# Substitutions in a minibinder against a cyanobacterial MPN domain

A tryptophan on a loop is the landmark of this site on an MPN domain-containing protein from Cyanobacterium. Nearby, a target helix presents proline, methionine and leucine, flanked by charged side chains. The binder has 63 residues and forms two helices.

Target sequence: MIKIKNVDLGLIKTEAILHYPYECCGFLIGKKEKEIKVVVRVIPTANDWESQRDLLKEVMDKPDYGMKENFAIAPKTMLQVQKEVRRENLDIIGIYHSHPNHPAIPSEFDRAIAWQEYSYIITSVVEKEIKELYCWQLEENSQFKEETIIIDQ

Starting binder: NDEEEAKEAAALLKEILEIASKADPNDKTLFNFLEKLFEYVQFLYYFYVRRYRRRRRRRRRRR

All structures and binding changes here are computed, not measured in the lab. Each variant is made from the best design so far, the incumbent, and compared with it. Substitutions are always in the binder.

## L37E

Leu37, on the binder's second helix, packs against target Pro75, Met78, Leu79 and Trp115. What does glutamate do here?

Result: L37E is predicted to be strongly deleterious, and no reliable complex emerges. Burying a carboxylate among nonpolar side chains probably costs hydration with no salt bridge in return.

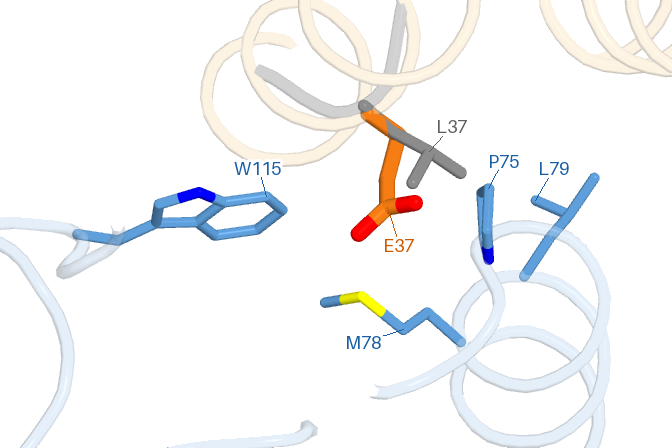
L37E, overlaid on the earlier pose, with target Pro75, Met78, Leu79 and Trp115 (old side chain gray, new orange, target blue). These views use one predicted model apiece and draw its polar contacts as dashes; the description keeps to bonds found in a majority of the models.

## E4Q

Glu4, early in the binder's first helix, makes no lasting target contact. Does its charge matter?

Result: The substitution is predicted to be neutral, so the incumbent stays. Gln4 also makes no lasting contact, which likely explains the indifference.

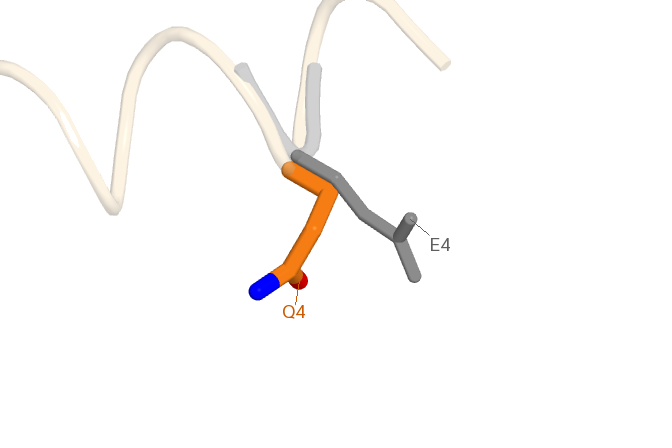
E4Q, with no target residue near enough to draw.

## Y40W

Tyr40, on the second helix, hydrogen-bonds to target Gln52 and packs against Pro75. How does a larger ring fare?

Result: Y40W is predicted to be neutral and is not kept. Trp40 packs against target Pro75 and Met78, but the hydrogen bond disappears, and binder Leu37 loses touch with Met78 and Trp115. Gains and losses seem to cancel.

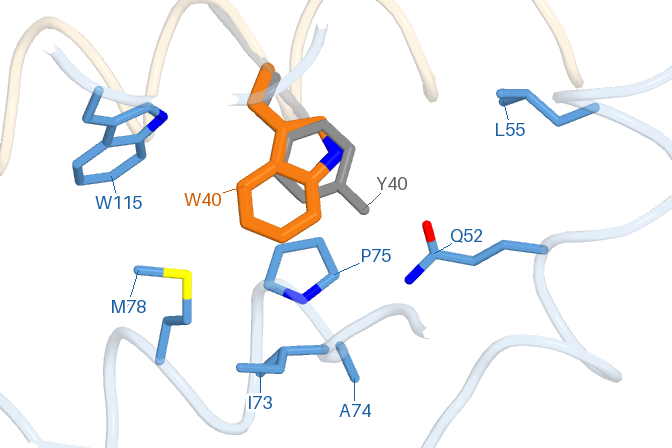
Y40W among target residues including Gln52, Pro75, Met78 and Trp115.

## N32Y

Asn32, on the second helix, rests against target Glu117 and hydrogen-bonds to it. Can tyrosine take over?

Result: N32Y is predicted to impair binding severely, leaving the binder's placement uncertain. The bulky ring may not fit where the small amide meets this loop.

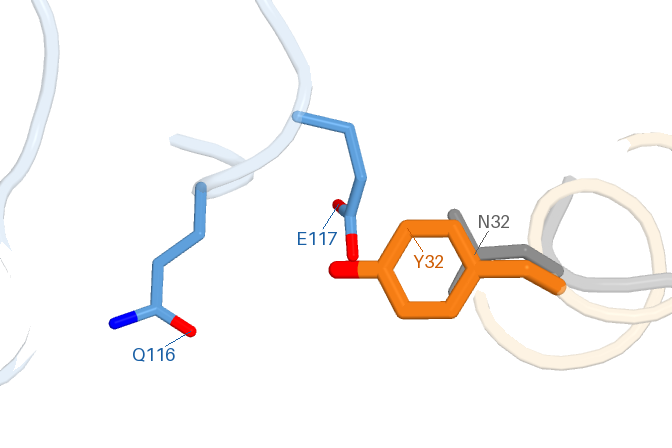
N32Y, overlaid on the earlier pose, with target Gln116 and Glu117.

## F33M + K36E + V41L

All three positions lie on the second helix. Phe33 packs against target Met78, Leu79, Gln82 and Trp115; Lys36 lies on Trp115 and forms a salt bridge with Glu117; Val41 touches Pro75. What happens when they change together?

Result: The combination is predicted to be highly deleterious, with no dependable binding arrangement. Losing the ring, placing an acid near Glu117 and crowding Pro75 could each contribute, but this variant cannot separate them.

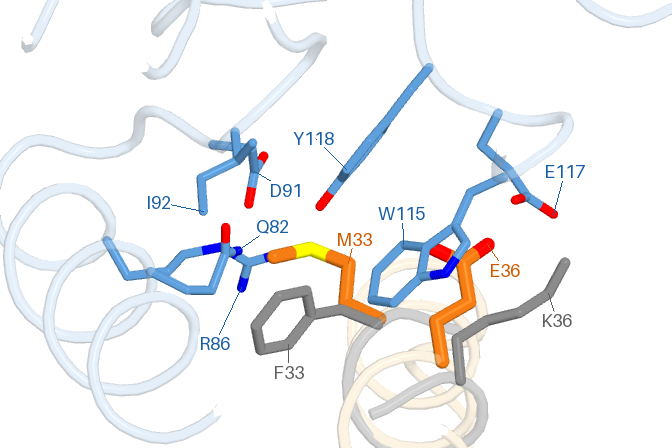
F33M and K36E, overlaid on the earlier pose, with target residues including Gln82, Trp115 and Glu117.

## I19D

Ile19, on the first helix, packs against target Leu79 and Lys83. How does a short acid compare?

Result: I19D is predicted to improve binding, and this variant becomes the incumbent. Asp19 trades the packing for a salt bridge with Lys83. At the rim of the nonpolar patch, a charge can probably pair up while staying partly hydrated.

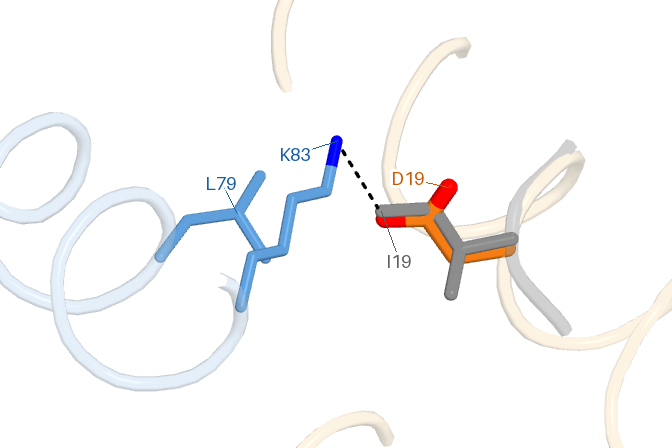
I19D beside target Leu79 and Lys83.

## Y40Q

Tyr40 still bonds to target Gln52 and leans on Pro75. Is glutamine an adequate replacement?

Result: Y40Q is predicted to be strongly deleterious, and the complex is no longer modelled with confidence. Since tryptophan is tolerated without the hydrogen bond, lost ring packing is the likelier cause, at least with these neighbouring binder residues.

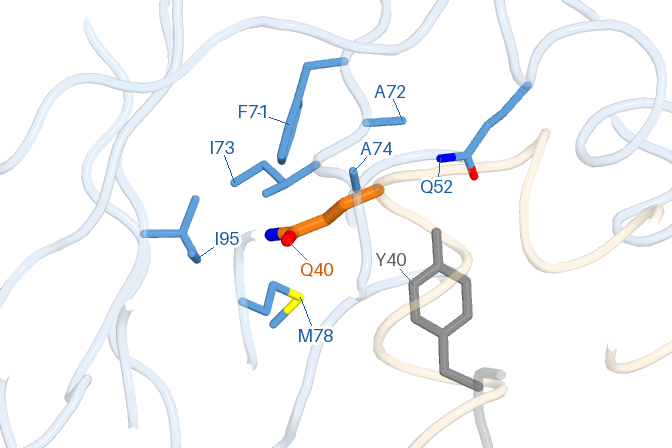
Y40Q, overlaid on the earlier pose, with target residues including Gln52, Ile73 and Met78.

## E8H + I16V + L30A

On the first helix, Glu8 has no persistent target contact and Ile16 grazes target Leu79. Leu30, on the second, brushes Arg86. How much do such peripheral positions matter?

Result: Together the substitutions are predicted to impair binding greatly. Their own contacts are essentially unchanged, though binder Tyr40 loses its hydrogen bond to target Gln52. Smaller side chains at 16 and 30 might loosen the binder's fold, but no single substitution can be blamed.

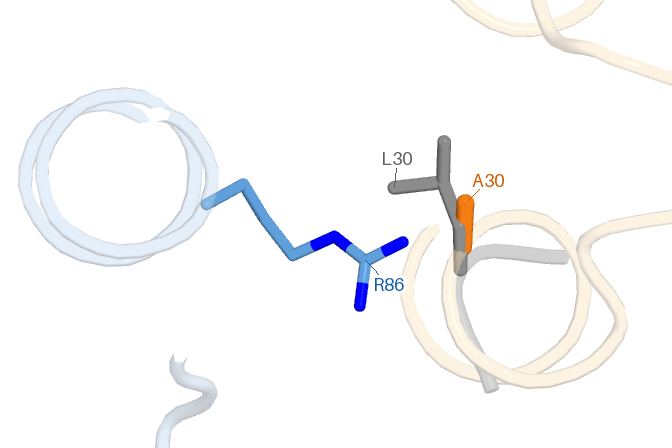
L30A beside target Arg86.

## L37K

Leu37 sits among target Pro75, Met78, Leu79 and Trp115. What about a positive charge on a long side chain?

Result: Lysine is predicted to be severely deleterious, giving no trustworthy complex. With both charges disfavoured, this patch appears to need a nonpolar partner.

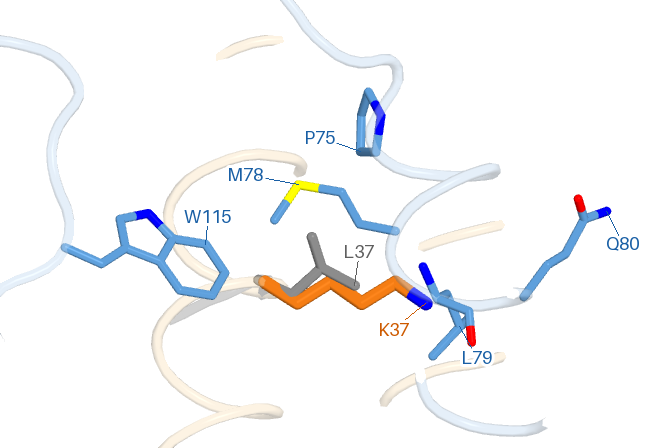
L37K, overlaid on the earlier pose, with target residues including Pro75, Met78, Leu79 and Trp115.

## D27N

Asp27, in the loop between the binder's helices, forms a salt bridge with target Arg86. Will the matching amide serve?

Result: D27N is predicted to impair binding sharply, and no well-defined placement remains. Asparagine keeps the size but drops the charge, which suggests that the ion pair matters.

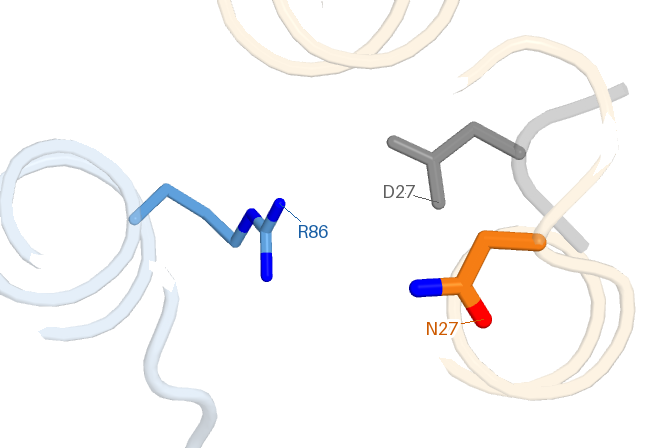
D27N beside target Arg86.

## E15M

Glu15, on the first helix, packs against target Leu79 and forms a salt bridge with Lys83. How does methionine compare?

Result: The substitution is predicted to be strongly deleterious. Met15 only skims Leu79 and cannot pair with Lys83, so it apparently gives up the charge without gaining packing.

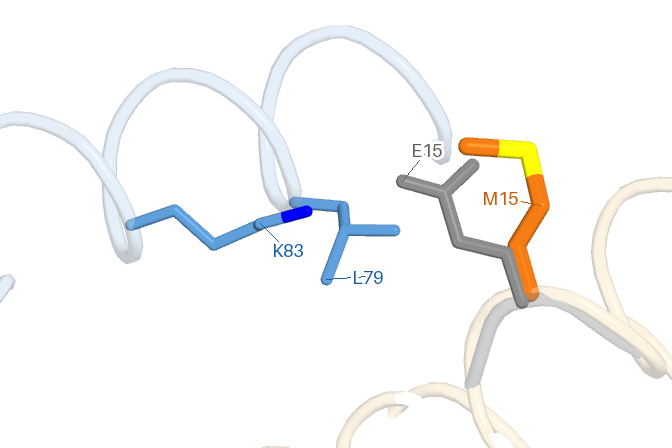
E15M with target Leu79 and Lys83.

## E15Y

Glu15 remains against target Leu79 and Lys83. What does an aromatic ring offer there?

Result: E15Y is also predicted to impair binding heavily, this time without a credible complex. Both replacements remove the carboxylate, pointing to the Lys83 salt bridge as the shared loss.

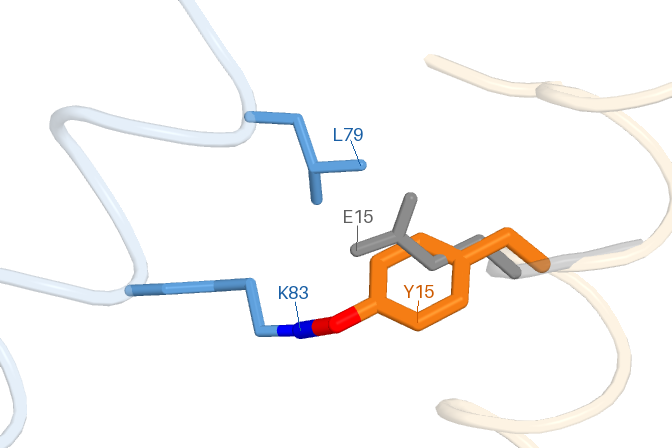
E15Y with target Leu79 and Lys83.

## F33M

Phe33 fits among target Met78, Leu79, Gln82 and Trp115. What does methionine do without accompanying substitutions?

Result: Alone, F33M is predicted to be highly deleterious, and the binder finds no convincing position. A flexible chain probably cannot replace the broad, rigid ring. This could account for the earlier F33M + K36E + V41L outcome, though it does not show the other two substitutions to be harmless.

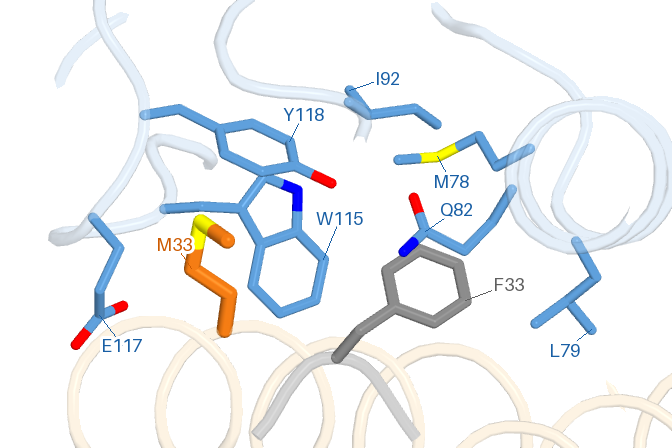
F33M among target residues including Met78, Leu79, Gln82 and Trp115.

## E8L

Glu8 has no stable partner on the target. Can it become leucine?

Result: E8L is predicted to impair binding drastically, leaving the complex ill-defined. The contacts do not explain this. Both variants that replace Glu8 fare poorly, so a longer-range attraction, perhaps to target Lys76, is possible.

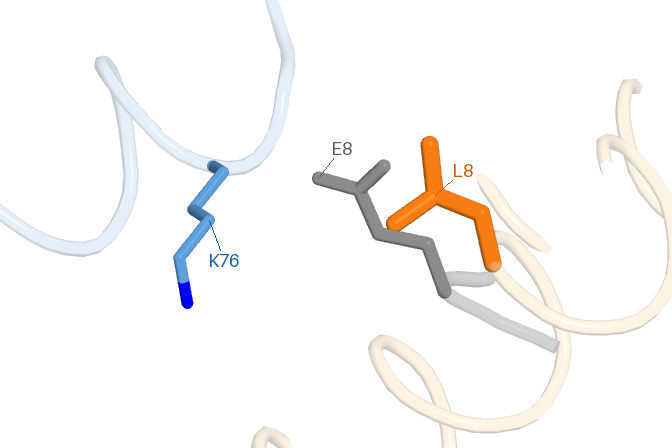
E8L near target Lys76.

## K28L + Y40Q + L44A

Along the second helix, Lys28 makes no regular target contact, Tyr40 engages target Gln52 and Pro75, and Leu44 packs against Leu55 and Pro75. What is their combined effect?

Result: This variant is predicted to be beneficial and becomes the incumbent, carrying I19D with it. Leu28 stays clear of the target, Gln40 lightly touches Ile73, Pro75 and Trp115, and Ala44 keeps only the Leu55 contact. Binder Phe43 now packs against target Leu55 and Glu58.

Smaller side chains may let the helix settle differently, with Phe43 making up for the lost ring. No single substitution earns the credit, but the contrast with Y40Q alone shows how much a prediction can depend on context.

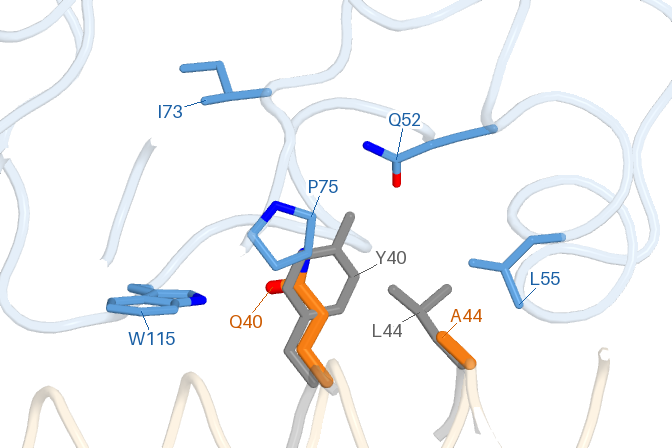
Y40Q and L44A with target Gln52, Leu55, Ile73, Pro75 and Trp115.

## L12Y

Leu12, on the first helix, packs against target Pro75 and Lys76. How does tyrosine fare?

Result: L12Y is predicted to be strongly deleterious. Tyr12 keeps Lys76 but loses Pro75, while binder Leu30 gains packing against target Arg86. The ring may be too large to nestle against the proline, shifting the binder.

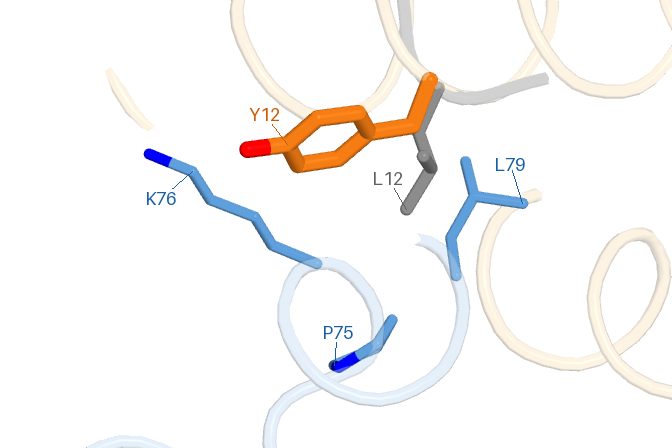
L12Y with target Pro75, Lys76 and Leu79.

## What this target wants from a binder

The best design carries I19D + K28L + Y40Q + L44A. Its interface is modelled with confidence, and it is predicted to bind far better than the starting binder.

Final binder: NDEEEAKEAAALLKEILEDASKADPNDLTLFNFLEKLFEQVQFAYYFYVRRYRRRRRRRRRRR

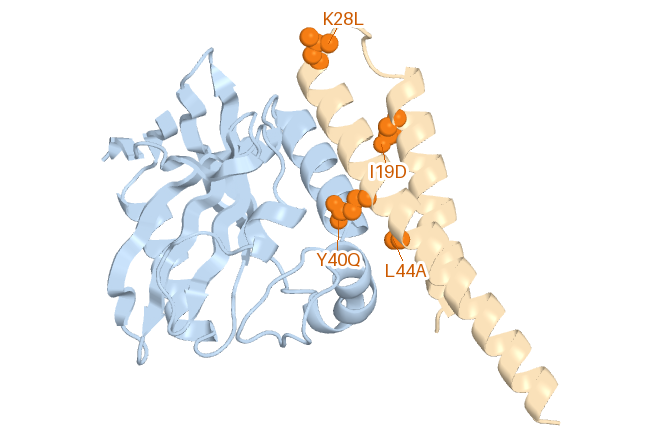
The final complex, with the target pale blue, the binder pale orange and the substituted side chains as orange spheres.

The predictions favour a nonpolar centre over target Pro75, Met78, Leu79 and Trp115: an aromatic ring at binder position 33 and leucine at 37 and 12, supported by Val41 and Lys36. Around it they favour acids, with binder Glu15 and Asp19 facing target Lys83, and Asp27 facing Arg86.

Further along, binder Phe43, Ala44 and Phe47 cover target Leu55, while Arg50 and Arg51 pair with target Glu58 and Asp54, respectively. Of these binder positions, only 44 is varied here. Position 40 accepts tyrosine or tryptophan alongside Leu44, whereas glutamine is favoured only together with K28L + L44A.

The predictions argue against a charge at 37, methionine at 33, tyrosine at 12 or 32, and removing the acid at 15 or 27. They also favour keeping Glu8, so a residue without a visible contact is not necessarily free to change.